User: What surface does this minibinder cover? The target is a JAMM-motif RPN8/RPN11 protein from Pseudobutyrivibrio.

Target: MSGTFVIEDDAYNKLAEHIENTYPNEACGILIGNLHDNRIYDIKEATNRENDKRESFFSMNPLEIYRVEKEQKEIIGFYHSHPNKTATLSTSDKEYMVPGVLNLIFAVTKNGVVDMRAYRREKPETTDVKEERVLVHI

Starting binder: MTRSKKYVELAEKVFDIELKISESSSEEEKDKFNEQIEELRKEYGMSKIELRIIRGAAKQLVEEYKEEQKNQ

This is the structural model for those sequences.
């Protein structure tokens, strides 16, 4: 087995629907699952937050993250989409990734999702990023 | 303790301190509060990026709390 993360079919459908309905704008959200067994079973759509004078490169409203944590749902990572661009990390993405969790990047066009890649920054003291394998479980 | 429970517990403690910061007019007092937050970050084993997110949430909760107090 070469995969390291598994997205449940229902969670993937929610991801794709959100991303495709948000096109041509960027979508973002929270991956809910279990980091211990690398399984994503749900998502929570989030709103983009734009504030260039702040620490929030991470464009997502932090209060939405807190509320998911308060519901005792385990956050396994985050996702966002790149409209009409590749599913690769930008320099900015790498710099502001939360250590230890998954960052799922979708490439989306007018015809829907065309690529999906997963990345993880394992340690807070380095910006080294590892591409992770992701499988969708039907 | 799970990561989610650590996160929420830290966020609630940070909320209390952020409220004090929001009510302080002293830069020296604010520095001491910021130092307390940094010590909590270390105690909970959280990254500086994670703390930044937690502080962002806490500041929004402080604003909501203050708006509720005004709308009595």
């Amino acid at each position: 087995m070469s995969g390291t993360f598994v997205i449940e079919d229902d969670a993937y459908n929610k991801l794709a629907e959100h991303i495709e309905n948000t096109y041509p704008n960027e979508a973002c959200g929270i991956l809910i699952g279990n980091l211990h067994d690398n399984r994503i079973y749900d998502i929570k759509e989030a709103t983009n937050r734009e504030n260039d004078k702040r620490e929030s490169f991470f464009s997502m409203n932090p209060l939405e993250i807190y509320r998911v944590e308060k519901e005792q749902k385990e956050i396994i990572g985050f996702y966002h989409s790149h409209p009409n661009k590749t599913a690769t990390l930008s320099t900015s993405d790498k710099e502001y990734m939360v250590p230890g969790v998954l960052n799922l990047i979708f490439a989306v066009t007018k015809n829907g999702v065309v690529d999906m890649r997963a990345y993880r920054r394992e340690k807070p003291e380095t910006t080294d990023v590892k591409e992770e394998r992701v499988l969708v479980h039907i | 303790m799970t990561r989610s429970k650590k996160y929420v517990e830290l966020a609630e403690k940070v909320f209390d301190i952020e409220l004090k910061i929001s009510e302080s007019s002293s830069e020296e007092e604010k520095d001491k509060f910021n130092e307390q937050i940094e010590e909590l970050r270390k105690e909970y084993g959280m990254s500086k990026i994670e703390l930044r997110i937690i502080r962002g949430a806490a500041k929004q909760l402080v604003e909501e709390y203050k708006e509720e107090q005004k709308n009595q």

Reply: Binder helices 1 and 3 cover the target helix running from Pro62 to Lys70, and helix 3 also reaches the loop around target Val98. All structures and binding effects here are computed estimates, untested by experiment.

User: Binder Glu12 forms a salt bridge with target Lys70. Is E12F an edit I'd regret, going by predicted binding?

Reply: Probably; predicted binding is far worse, with no reliable pose. Phenylalanine cannot pair with lysine's charge, a likely cause.

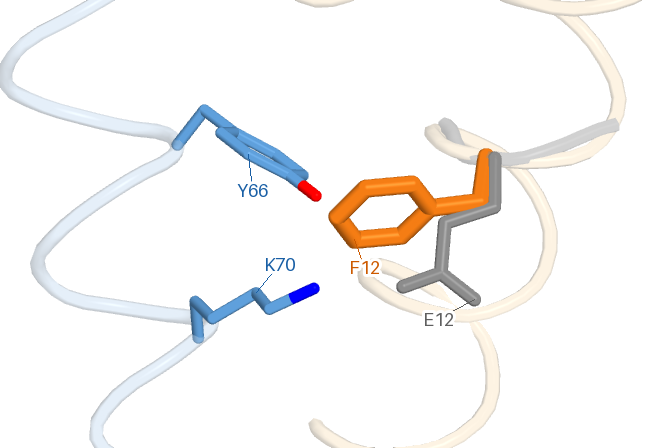
E12F, overlaid on the earlier pose near target Tyr66 and Lys70, with the old side chain gray, the new one orange and target residues blue. Each close-up shows one of several predicted models, with close polar atoms joined by dashes; the text counts only contacts that most of the models share.

User: Binder Ala11 touches target Tyr66, and Ile53 touches target Pro62 and Ile65. Do A11Q, E12H and I53V together favour binding in the model?

Reply: They strongly disfavour it, and the binder's placement becomes uncertain. Losing Glu12's charge could suffice, but the edits aren't separated.

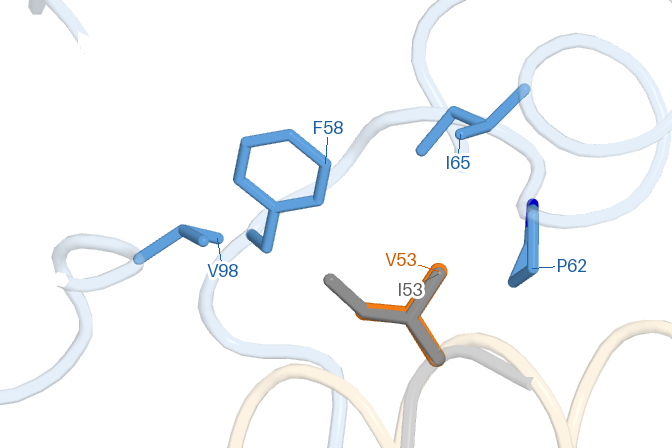
I53V, overlaid on the earlier pose near target Pro62 and Ile65.

User: Binder Gln60 hydrogen-bonds to target Asn61 and touches Leu63, while Glu64 pairs with target Arg67. Would E12N, Q60Y and E64F give a better predicted binder?

Reply: No, a much worse one, with no dependable pose. Removing two salt-bridging acids at once is a plausible reason.

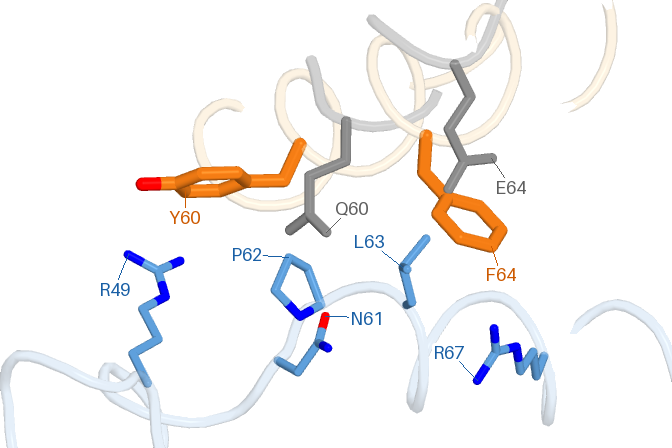
Q60Y and E64F near target Asn61, Leu63 and Arg67.

User: Binder Tyr7 rests against target Tyr66 and Glu69. Would I regret Y7R?

Reply: No, predicted binding improves greatly. Arg7 forms a salt bridge with target Glu69, so complementary charge probably helps. Binder Ser4 also settles against Glu69, and Glu12 gains packing and a hydrogen bond with target Tyr66. This mutant becomes the reference.

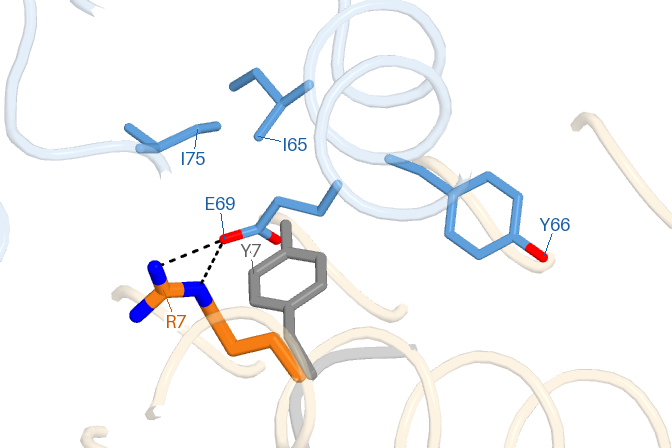
Y7R near target Tyr66 and Glu69.

User: Comment on Q60M, which replaces the binder's hydrogen-bonding partner for target Asn61.

Reply: It neither favours nor disfavours predicted binding. Met60 lies against target Asn61, Pro62 and Leu63, perhaps making up for the lost bond. The reference keeps Gln60.

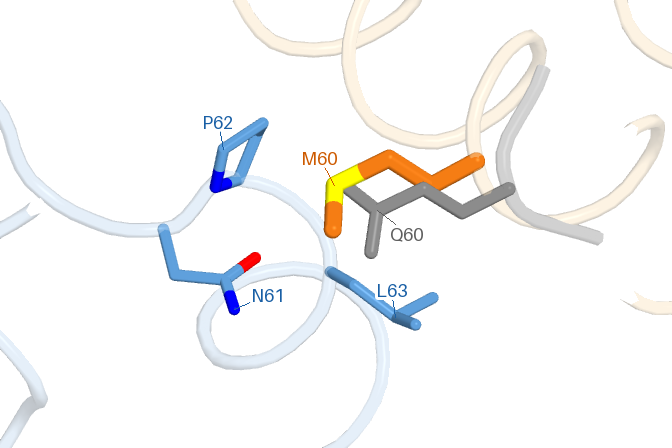
Q60M near target Asn61, Pro62 and Leu63.

User: Binder Ser4 hydrogen-bonds to target Glu69 and the Ile75 backbone, and Ala11 meets target Tyr66. Would S4N with A11V give a better binder?

Reply: No, the prediction is a worse one. Val11 still touches Tyr66, but Asn4 only packs against Glu69. The two lost hydrogen bonds may be responsible.

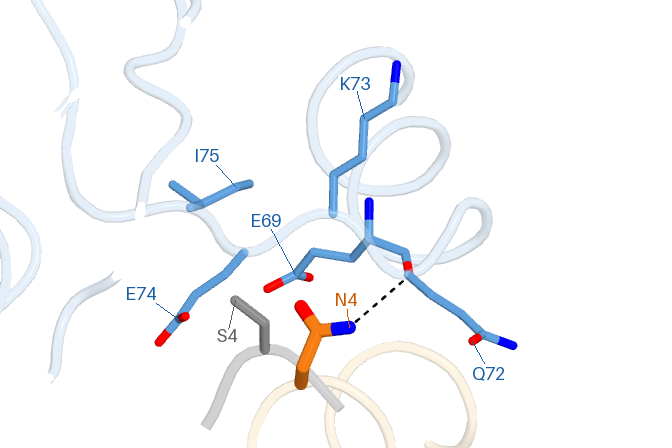
S4N near target Glu69 and Ile75.

User: Would I regret A11V with Q60M, at the contacts with target Tyr66, Asn61 and Leu63?

Reply: Not really; predicted binding is about unchanged, and the reference stays. Val11 keeps its contact and Met60 packs as before. Valine seems tolerated, which points to S4N in the previous mutant.

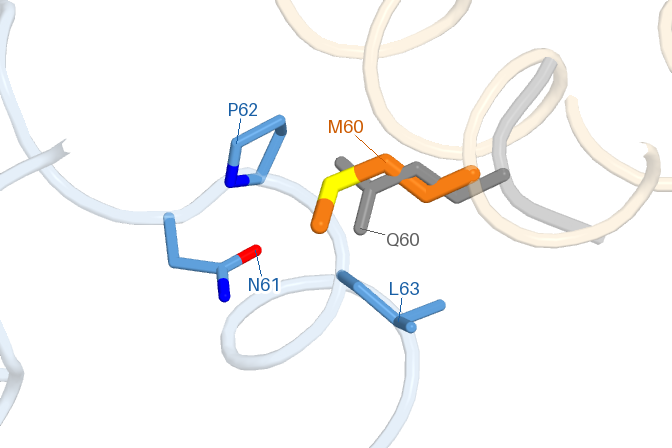
Q60M near target Asn61, Pro62 and Leu63.

User: Binder Glu12 now engages both target Tyr66 and Lys70. Does E12R favour binding?

Reply: It heavily disfavours predicted binding, and no convincing pose emerges. Like phenylalanine, arginine gives up the acid, and it may also repel Lys70.

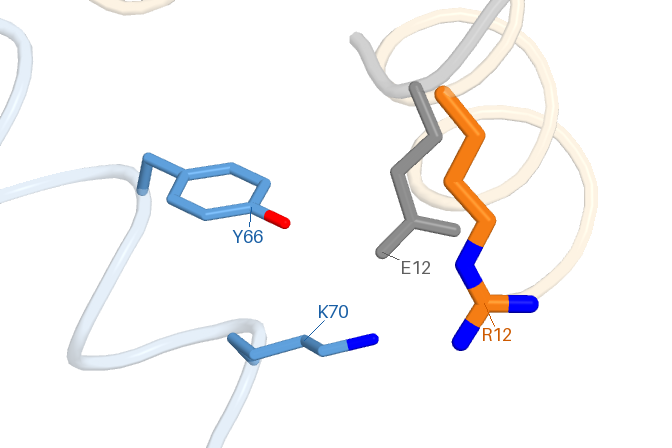
E12R, overlaid on the earlier pose near target Tyr66 and Lys70.

User: Binder Ile53 contacts target Phe58, Pro62 and Ile65, and Ala57 contacts Pro62. Would I53L with A57L be an improvement?

Reply: No, it is predicted to be a far worse binder, without a trustworthy pose. Both residues face Pro62, so crowding is possible.

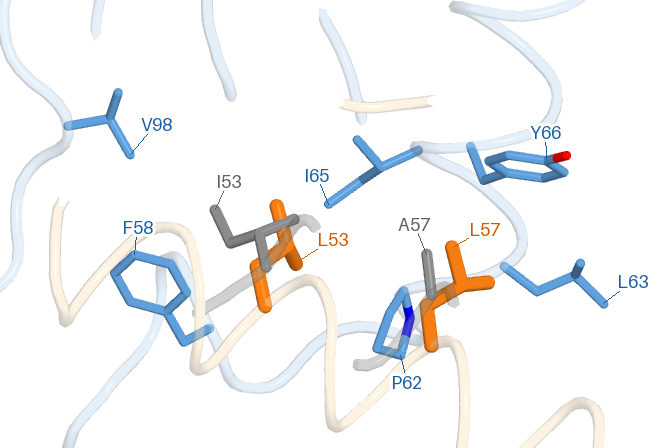
I53L and A57L near target Phe58, Pro62 and Ile65.

User: Would I regret I53L alone, in that same hydrophobic patch?

Reply: Not really; modelled binding is about the same, so the reference stands. Leu53 loses target Phe58 but keeps Pro62 and Ile65. That implicates A57L, alone or in combination, in the previous result.

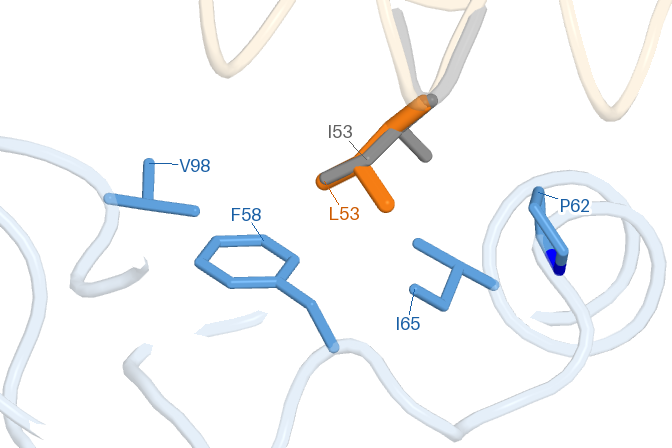
I53L near target Phe58, Pro62 and Ile65.

User: Binder Arg7, Glu12 and Glu64 pair with target Glu69, Lys70 and Arg67, respectively. Comment on R7N, E12L and E64V together.

Reply: They sharply disfavour predicted binding, leaving the pose unresolved. Three charge pairs are removed, probably too many, though their individual costs are unknown.

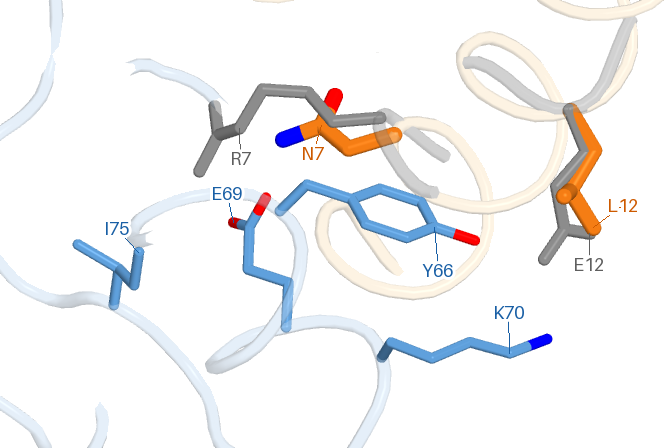
E12L and R7N, overlaid on the earlier pose near target Tyr66, Glu69 and Lys70.

User: Binder Thr2 has no steady contact, Val8 touches target Glu69 and Lys70, and Ala57 touches target Pro62. Would T2R, V8F and A57V give a better binder?

Reply: No, a far worse one in the model, which cannot place it reliably. Extra bulk at 8 or 57 might hold the helices apart, but no edit is isolated.

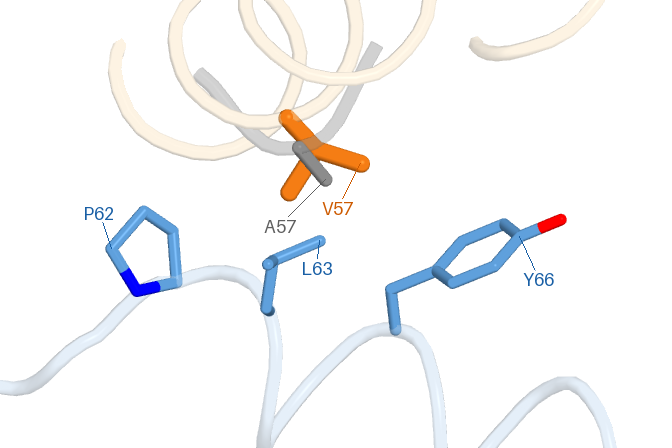
A57V near target Pro62, Leu63 and Tyr66.

User: Binder Arg7 pairs with target Glu69, while Lys32 in helix 2 has no lasting target contact. Would I regret R7F with K32F?

Reply: Probably; predicted binding gets worse. Phe7 lies on target Tyr66 and Glu69, much as tyrosine did, and Phe32 stays clear. Binder Arg3 picks up a salt bridge with Glu69, but the extra Ser4 and Glu12 contacts that came with Arg7 disappear, suggesting R7F is the cause.

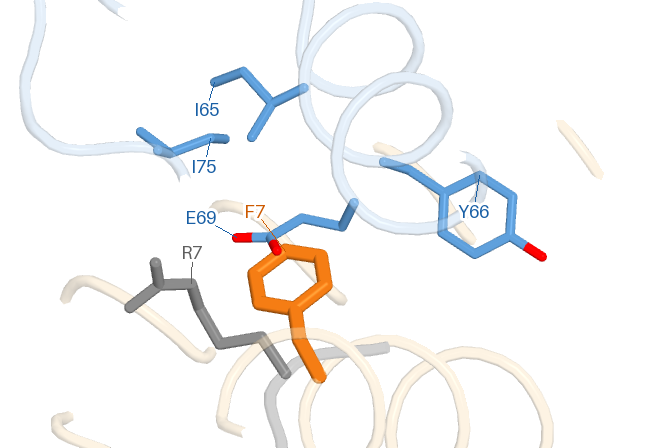
R7F near target Tyr66 and Glu69.

User: Binder Ile49 touches target Val98, and Leu61 touches target Leu63 and Tyr66. Do I49A and L61Y favour binding?

Reply: They strongly disfavour predicted binding, and the pose shifts. Ala49 loses contact, Tyr61 keeps only Leu63, and binder Phe15 moves against Leu63 and Tyr66. Binder Ser4, Arg7 and Ile53 also lose packing. Either edit could be unseating helix 3.

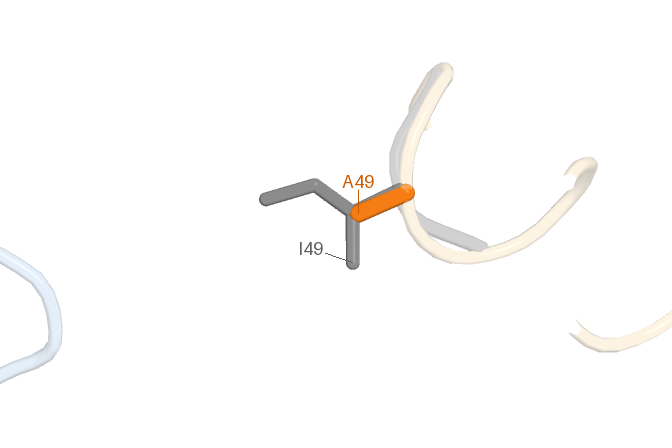
I49A, with the old binder overlaid on the new pose and no target residue near enough to draw.

User: Binder Lys5 and Asp16 make no steady contacts, and Ile49 meets target Val98. Would K5E, D16P and I49V give a better binder?

Reply: Yes, a better predicted binder, and the new reference. Glu5 packs against target Lys73, Val49 touches target Tyr96 and Val98, and Pro16 makes no steady contact. Binder Thr2 gains a hydrogen bond to the Lys73 backbone and Val8 reaches target Tyr66, while Arg7 and Ile53 lose some packing. Swapping a positive charge for a negative one near Lys73 may help, but no edit earns the credit alone.

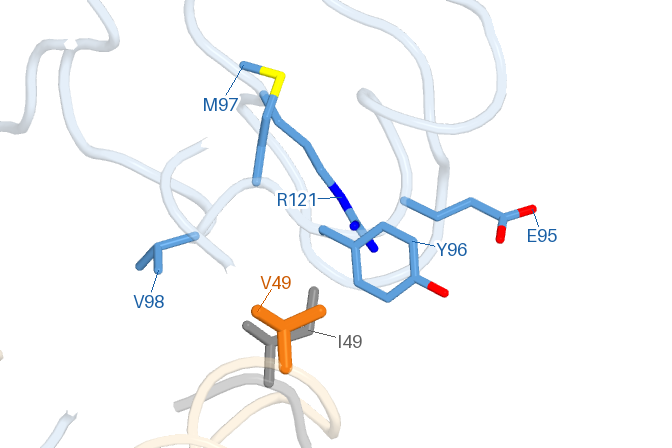
I49V near target Tyr96 and Val98.

User: Binder Ser47 only grazes target Pro99 and Pro124, and Lys48 has no steady contact. Would I regret S47A with K48Q?

Reply: No, predicted binding improves, and both edits are kept. Ala47 nestles against the two prolines, which plausibly prefer a nonpolar neighbour, and binder Ile53 regains target Ile65. Gln48 makes no steady contact, though it could contribute indirectly.

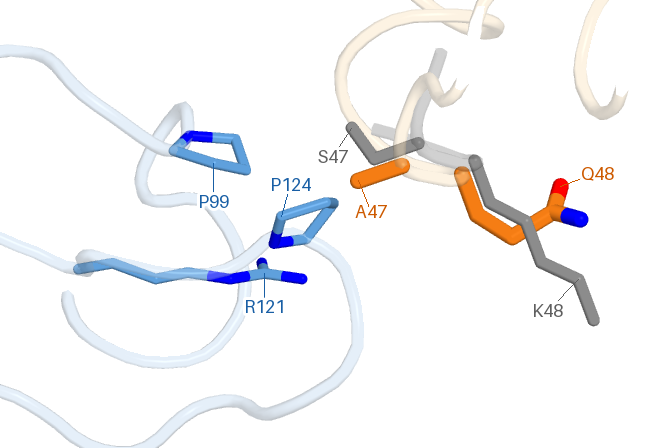
S47A and K48Q near target Pro99, Arg121 and Pro124.

User: Which design is best overall?

Reply: This last mutant, carrying K5E, Y7R, D16P, S47A, K48Q and I49V. It is predicted to bind far better than the start, with a confidently modelled interface.

Final binder: MTRSEKRVELAEKVFPIELKISESSSEEEKDKFNEQIEELRKEYGMAQVELRIIRGAAKQLVEEYKEEQKNQ

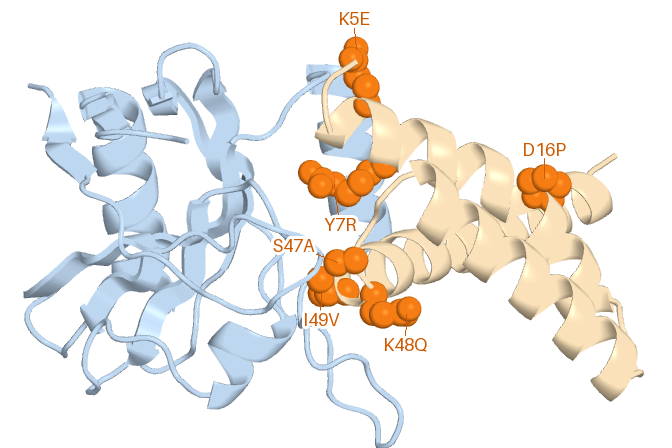
The final complex, with the target pale blue, the binder pale orange and changed side chains as orange spheres.

User: What does this target want from a binder?

Reply: The predictions favour complementary charges along the target helix: binder Arg7 for target Glu69, Glu12 for Lys70 and, less certainly, Glu64 for Arg67. They also favour a small hydrogen-bonding residue at binder position 4.

Compact nonpolar side chains at binder positions 8, 11, 53, 57 and 61 cover target Pro62, Leu63, Ile65 and Tyr66, while Ala47 and Val49 meet the target's prolines and Tyr96. Valine at 11, leucine at 53 and methionine at 60 appear tolerated.

The predictions argue most clearly against replacing binder Glu12 or putting an aromatic ring at 7. Added bulk at 8, 57 or 61 and trimming 49 to alanine also look risky, though those edits appear only in combinations.